Engineer: The site on ArsD, the arsenical resistance operon repressor from Lentisphaerota, mixes acidic side chains with hydrophobic ones across helices, strands and loops. How does a nanobody cover the greasy parts without burying charges that have no partner?

The target sequence is: MKTLKIYDPPMCCSTGVCGPSVNSELVSFAGTVNGLKKAGINVERYNLSQQPQAFVMNPEVQRFLKEKGQQGLPIIFFNDDVAFEGRYPSRQELLDIVNIDSFPSENCKCKEGSKCCSGN

The starting nanobody is: EVQLVESGGGLVQPGGSLRLSCAASGVTFSYGTMGWFRQAPGKGREFVATHSRGYVTARTNYADSVKGRFTISRDNAGNSVYLQMNSLRAEDTAVYYCLFRPVYSGRSPGKYEYWGQGTQVTVSS

Co-folded model of the target and the binder:
């Protein structure tokens, strides 16, 4: 199963709308994440102010915070591998990652972005 | 710009050994996934082995066809990956390609995966 795990910095909401200002990067990211959920991607999303226990329970995140501090967030995992840190990926970057199968998920050959199984 | 340079391929008899090396340049990532795929003539690319390095854990994965014969390793800086291939068989003959999936930090996106040019391994019976 394809799983995206997102660990956000402290924030009042994940949508990027806090008070009179709008963070367009977070709005765009939230929209993409919602699209991935509807497409069947398992998404877990936590932020440090609202779900601090999730950060404590993940050894990768604990070590990341010790080394980079909370200013290094977000950190984003795809299938338990670190994929992005210190920024939110674009829509295209997320689509590229979720469309590529994990190793070794197939018995046949796969090209980047292509069907698994060679007919060449 | 990211470049992957493979080396260590060659001609070897069945039962022999080779050690492949791949060095990543153009980036300074100590985390992420490096590994090997191979492609025999007229076939598609086949997974061989990966080494995924996180902040705490490292994971290795192998294709069933190479388990127990091949060992992947990675240098302390994480920019180079090695494949020790023992007990080689004719079916291991292929071009071996290095793979790199970097962790992107702080900037505009690059590619999700980078591939080397390949190094030929030939196991002649």
């Amino acid at each position: 199963m394809k799983t995206l795990k997102i660990y956000d910095p402290p924030m009042c909401c994940s949508t990027g709308v806090c008070g009179p200002s709008v963070n367009s990067e977070l709005v765009s990211f939230a929209g993409t994440v919602n699209g991935l959920k509807k497409a069947g991607i398992n998404v877990e999303r936590y932020n440090l102010s609202q779900q601090p226990q999730a950060f404590v329970m993940n050894p990768e995140v604990q070590r990341f915070l010790k080394e980079k501090g909370q200013q290094g967030l977000p950190i984003i995992f795809f299938n338990d591998d670190v994929a992005f840190e210190g920024r939110y990926p674009s829509r295209q970057e997320l689509l590229d990652i979720v469309n590529i199968d994990s190793f070794p998920s197939e018995n046949c050959k796969c090209k980047e972005g292509s069907k698994c199984c060679s007919g060449n | 710009e990211v470049q992957l340079v493979e080396s260590g391929g060659g001609l070897v008899q069945p039962g022999g050994s080779l050690r492949l090396s791949c060095a990543a340049s153009g980036v300074t990532f100590s985390y992420g996934t490096m590994g090997w795929f191979r492609q025999a003539p007229g076939k598609g690319r086949e997974f061989v082995a990966t080494h995924s390095r996180g902040y705490v854990t490292a994971r290795t994965n192998y294709a069933d066809s190479v388990k127990g014969r091949f060992t992947i390793s990675r240098d302390n800086a994480g920019n180079s990956v090695y494949l020790q291939m023992n007990s080689l068989r004719a079916e291991d003959t292929a071009v071996y390609y290095c793979l790199f999936r970097p962790v992107y930090s702080g900037r505009s996106p690059g590619k999700y995966e980078y591939w080397g040019q390949g190094t030929q391994v030939t196991v002649s019976s």

Analyst: We can compare each variant with the baseline, the best design so far. Every structure here is computed rather than measured, as is every gain, loss or tie. Numbering is sequential along each chain, with no antibody scheme.

Engineer: What does S52G/R107N do, in CDR2 and CDR3?

Analyst: It ranks lower. The binder's S52 only grazes target D81, and its R107 only grazes target R87. The variant has no reliably predicted pose, and such light contacts don't explain the drop.

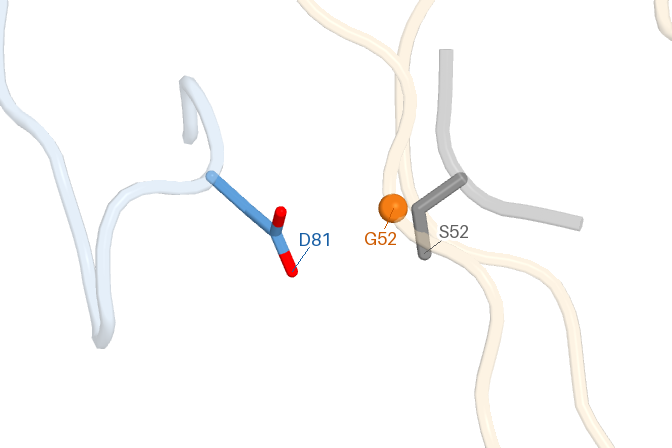
S52G near target D81, with the old side chain gray, the new one orange and target residues blue. Throughout, dashed lines are the polar contacts of just the one model drawn; some don't hold up in repeat predictions, and the text doesn't count them.

Engineer: And Y55N/V103A, in the same loops?

Analyst: Predicted affinity is far lower. Binder Y55 lies against target R63, F64, I75 and V82 and hydrogen-bonds to E85, while binder V103 covers target V82, F84 and E85. The variant can't be placed with confidence. Both replacements are smaller, so lost packing is plausible, but their effects can't be separated.

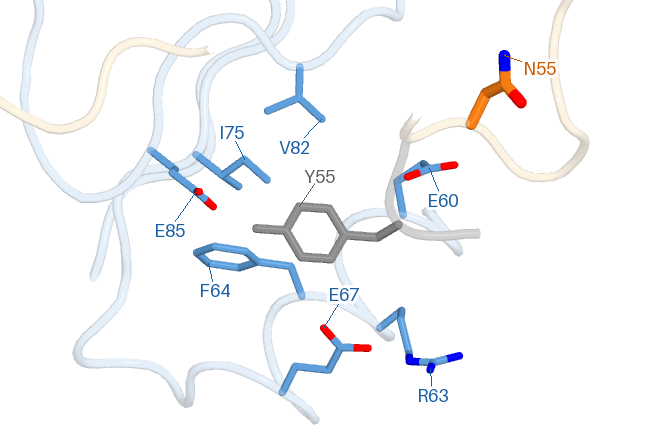
Y55N, with the variant laid onto the earlier pose, among target residues including R63, F64, V82 and E85.

Engineer: What about G54E alone, in CDR2?

Analyst: It comes out far behind in the prediction, with no dependable pose. The glycine just brushes target E60, with D80 and D81 nearby. Glutamate probably brings unwelcome charge and bulk to this acidic patch, or the loop may need glycine's flexibility.

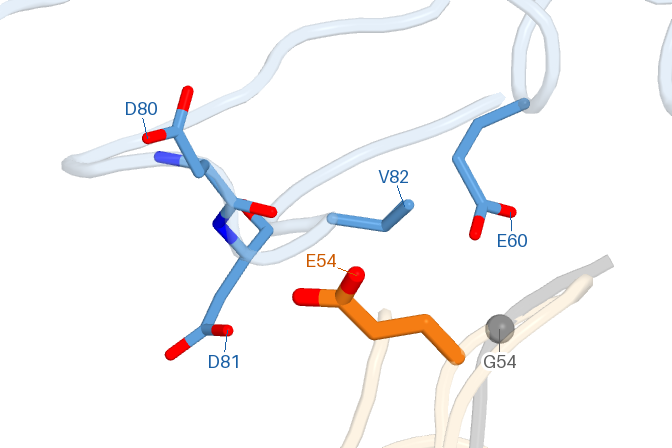
G54E with target E60, D80, D81 and V82.

Engineer: How does S105G/R107Y fare in CDR3?

Analyst: It ranks higher and becomes the baseline. Binder S105 rested against target E85, whereas glycine only skims F84, E85 and R87. The new tyrosine has no consistent partner, so contacts don't account for the gain. Glycine may ease the loop's shape, though either mutation could be responsible.

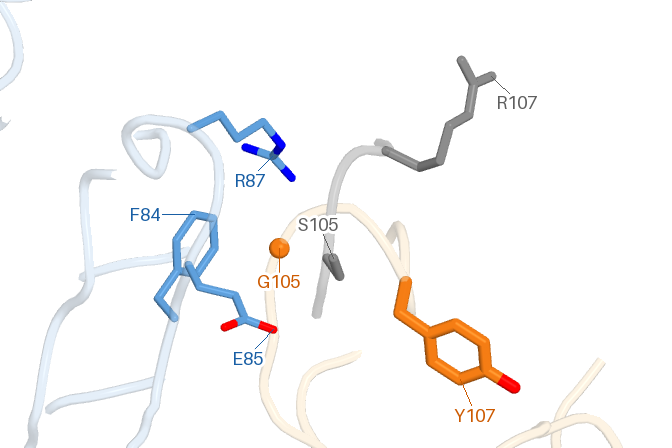
S105G/R107Y, with the old binder laid onto the new pose, near target F84, E85 and R87.

Engineer: What follows from T57S/Y104V, in CDR2 and CDR3?

Analyst: Predicted affinity is higher, and both carry forward. Serine keeps threonine's hydrogen bonds to target E60. Valine keeps the backbone pairing with target A83 and E85 and the packing against F84, giving up tyrosine's contacts with E93 and I97. Binder F37 loses target P104, but binder Y107 now bonds to the target's G72 backbone and meets G86. Valine favors extended backbones, which may suit this strand pairing, though the step doesn't isolate it.

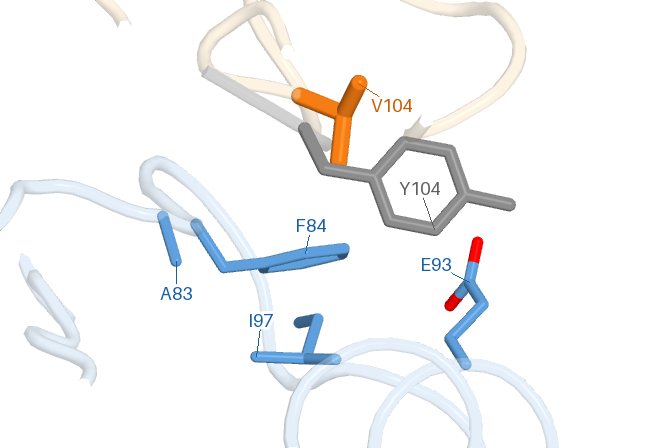
Y104V with target A83, F84, E93 and I97.

Engineer: What happens with G105W?

Analyst: It ranks far lower. Tryptophan gains packing against target A83 and F84, but the pose shifts, and binder Y107 loses target K68, G72 and E85. The ring seemingly can't fit where glycine sat without displacing its neighbors.

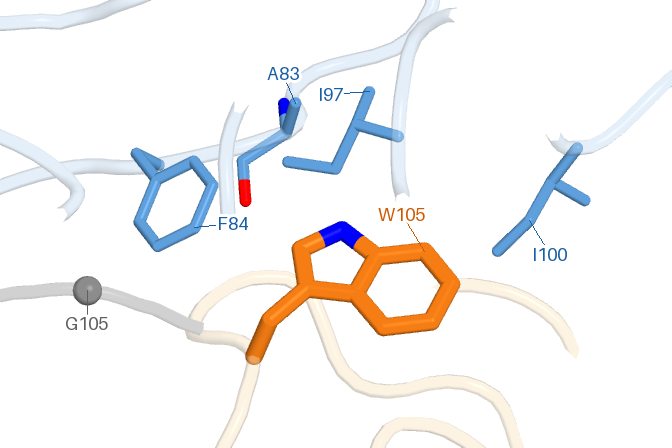
G105W, with the old binder laid onto the new pose, beside target A83, F84, I97 and I100.

Engineer: And R59T/Y107R, in CDR2 and CDR3?

Analyst: That pair comes out behind in the prediction. Binder R59 formed a salt bridge with target D81 and hydrogen bonds to the N79 and D80 backbone. Binder Y107 nestled against target K68, G72, E85 and G86. Neither replacement holds a stable contact, so either loss could matter.

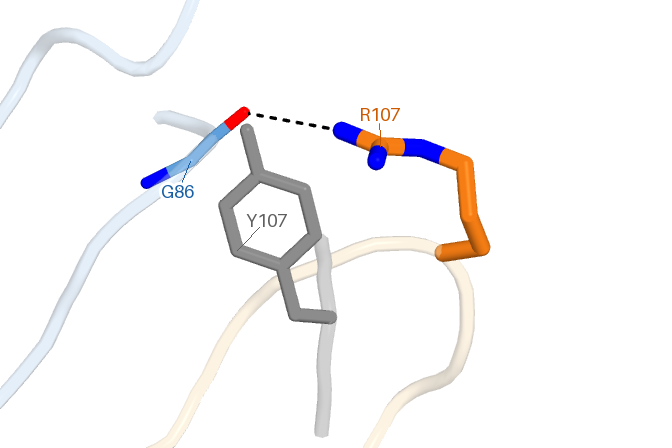
Y107R, with the old binder laid onto the new pose, near target G86.

Engineer: What does G106A do in CDR3?

Analyst: It comes out ahead in the prediction and joins the baseline. The backbone hydrogen bond to target E85 stays, and the added methyl group meets target G86 and R87. That packing likely outweighs a contact lost between binder Y55 and target E67.

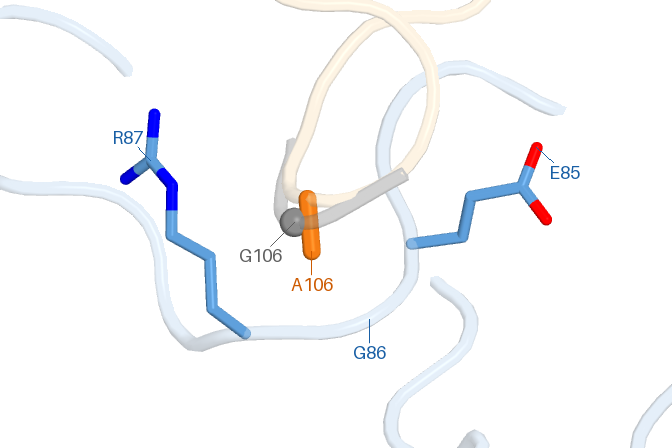
G106A with target E85, G86 and R87.

Engineer: How about G105D/Y112R, also in CDR3?

Analyst: Predicted affinity is far lower. Aspartate puts a negative charge beside target E85, and arginine makes only glancing contact where tyrosine covered target A83 and I97. Binder A106 and Y107 lose contacts too. Repulsion and lost hydrophobic packing may both contribute.

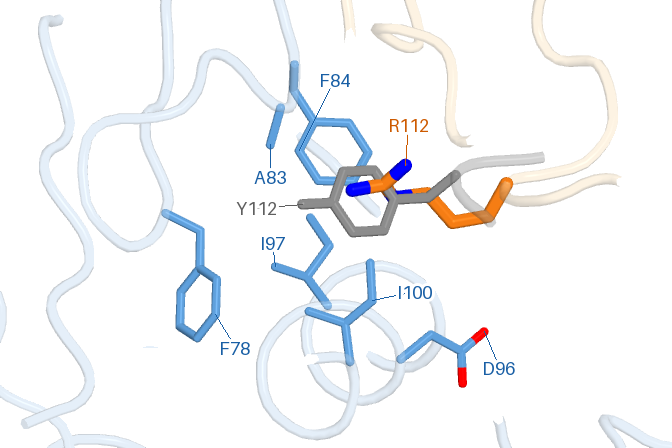
Y112R among target residues including A83, F84, D96 and I97.

Engineer: What is the result of Y55T/R59Y in CDR2?

Analyst: It ranks far lower, and no trustworthy pose emerges. It removes both the ring lying against target R63, F64 and V82 and the positive charge paired with target D81. Presumably the replacements can't fill those roles, though the cost of each is unknown.

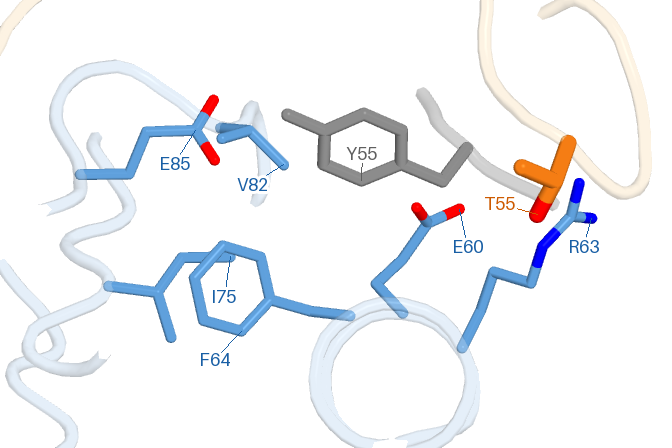
Y55T, with the variant laid onto the earlier pose, among target residues including R63, F64, V82 and E85.

Engineer: And Y55R/E113F, in CDR2 and CDR3?

Analyst: The prediction puts it behind. Arginine makes salt bridges with target E67 and E85 and still touches R63 and F64, but loses V82. Phenylalanine meets target D96 and P104, where glutamate hardly reached I100. Salt bridges may be a poor trade for tyrosine's fit, since burying charge costs hydration, but the phenylalanine could also be responsible.

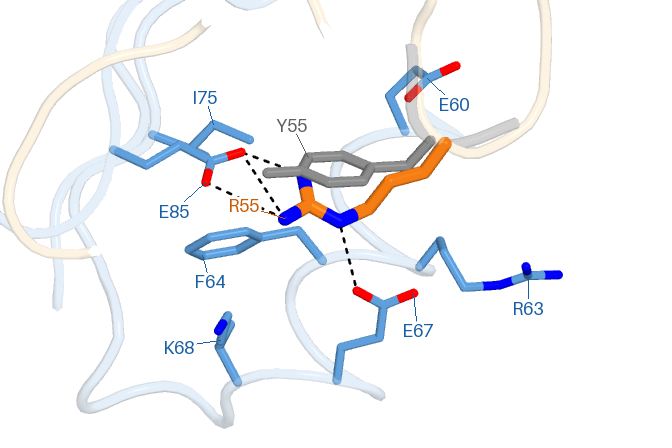
Y55R among target residues including R63, F64, E67 and E85.

Engineer: Where does S57T/G105A land?

Analyst: Far behind in the prediction. Threonine keeps the bonds to target E60, and alanine touches target R87. The pose shifts, gaining contacts with target E67 and F103 while binder Y107 loses target K68, G72 and E85. The resemblance to G105W suggests that even a methyl group at 105 is disruptive, although S57T may contribute.

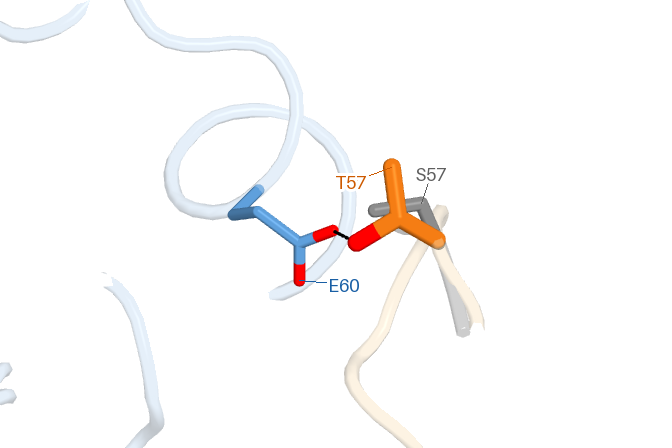
S57T, with the old binder laid onto the new pose, beside target E60.

Engineer: What about E113H alone?

Analyst: It ranks about level, so the baseline stays. Histidine bonds to the target's D96 backbone and touches I97, and binder R101 gains a salt bridge with target D81. Binder S57 loses a hydrogen bond to target E60, so the changes may cancel.

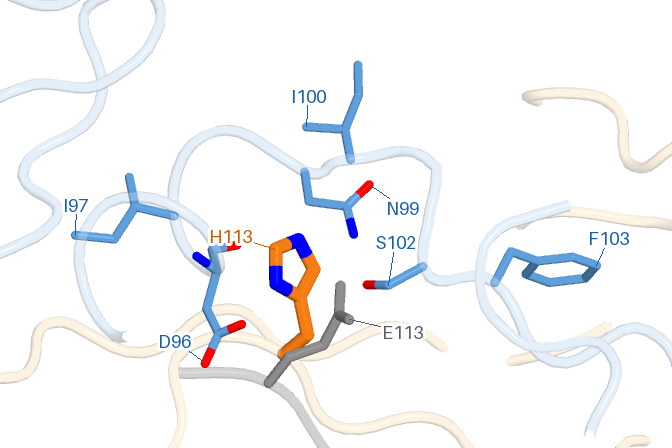
E113H among target residues including D96, I97 and I100.

Engineer: How does V103I/E113N do in CDR3?

Analyst: Predicted affinity is higher, and both mutations are kept. Isoleucine lies against target V82 and E85, as valine did. Asparagine bonds to the target's D96 backbone, which glutamate didn't, and binder R101 now does so too. Fuller packing or the new bonds could explain the gain, though histidine reached that backbone without a net benefit.

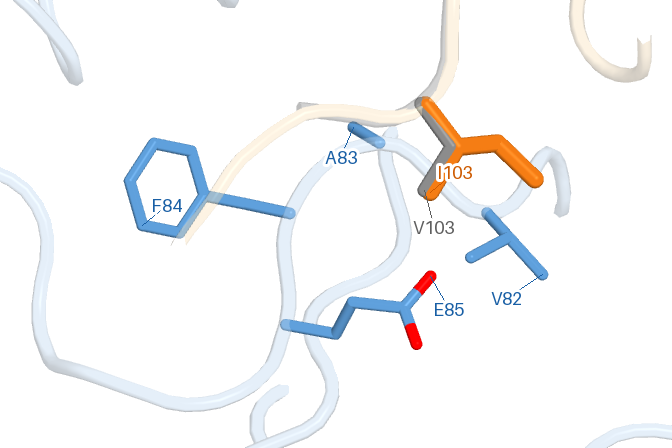
V103I with target V82, A83, F84 and E85.

Engineer: And V56T/V104Y, in CDR2 and CDR3?

Analyst: It ranks far lower. Threonine adds a hydrogen bond to target E60 but loses valine's contact with target P59. Tyrosine keeps the strand pairing and reaches target E93. These modest changes don't readily explain so large a drop. A preference for valine at 104 would fit the T57S/Y104V step, but neither comparison isolates it.

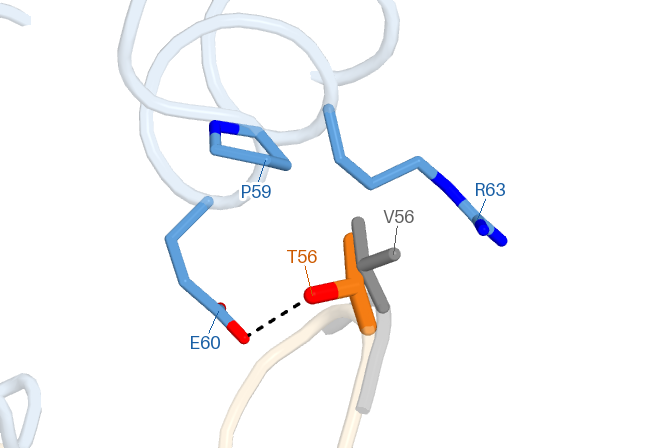
V56T with target P59, E60 and R63.

Engineer: Which design is best overall?

Analyst: The one carrying T57S/V103I/Y104V/S105G/G106A/R107Y/E113N. It ranks far higher than the start and has a confidently predicted interface, though whether it really binds is unknown.

Its sequence is: EVQLVESGGGLVQPGGSLRLSCAASGVTFSYGTMGWFRQAPGKGREFVATHSRGYVSARTNYADSVKGRFTISRDNAGNSVYLQMNSLRAEDTAVYYCLFRPIVGAYSPGKYNYWGQGTQVTVSS

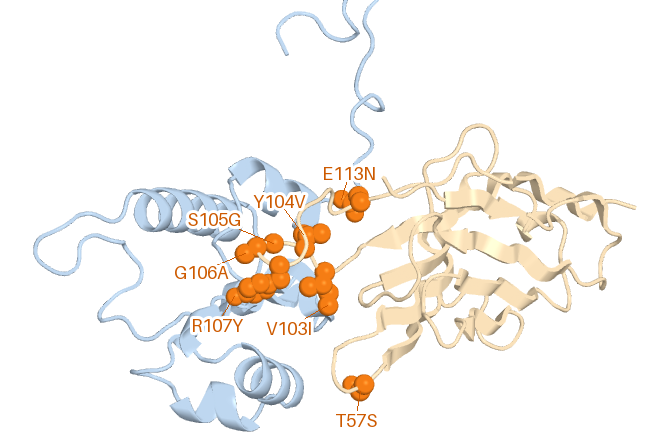
The whole final complex, with the target pale blue, the binder pale orange and side chains that differ from the start as orange spheres.

Engineer: So what does this target want from a binder?

Analyst: The predictions favor a CDR3 whose backbone, at 104 and 106, pairs with the target strand at A83 and E85. On the binder, that goes with branched hydrophobic residues at 103 and 104, glycine at 105 and alanine at 106, the only gain traced to a single mutation. Tyrosines suit binder positions 107, against target K68 and G72, and 112, against target A83 and I97. A neutral hydrogen-bond donor at binder 113 can reach the target's D96 backbone.

In CDR2, they favor glycine at 54, tyrosine at 55 between the target's helix and strand, valine at 56 against target P59, a small hydroxyl side chain at 57 for target E60, and arginine at 59 for target D81. Many of these preferences rest on paired mutations.

They disfavor acidic residues at binder 54 and 105, beside the target's carboxylates, along with bulk at 105 and replacing the interface tyrosines. Extra contacts that come at the expense of the existing fit tend to bring no predicted gain.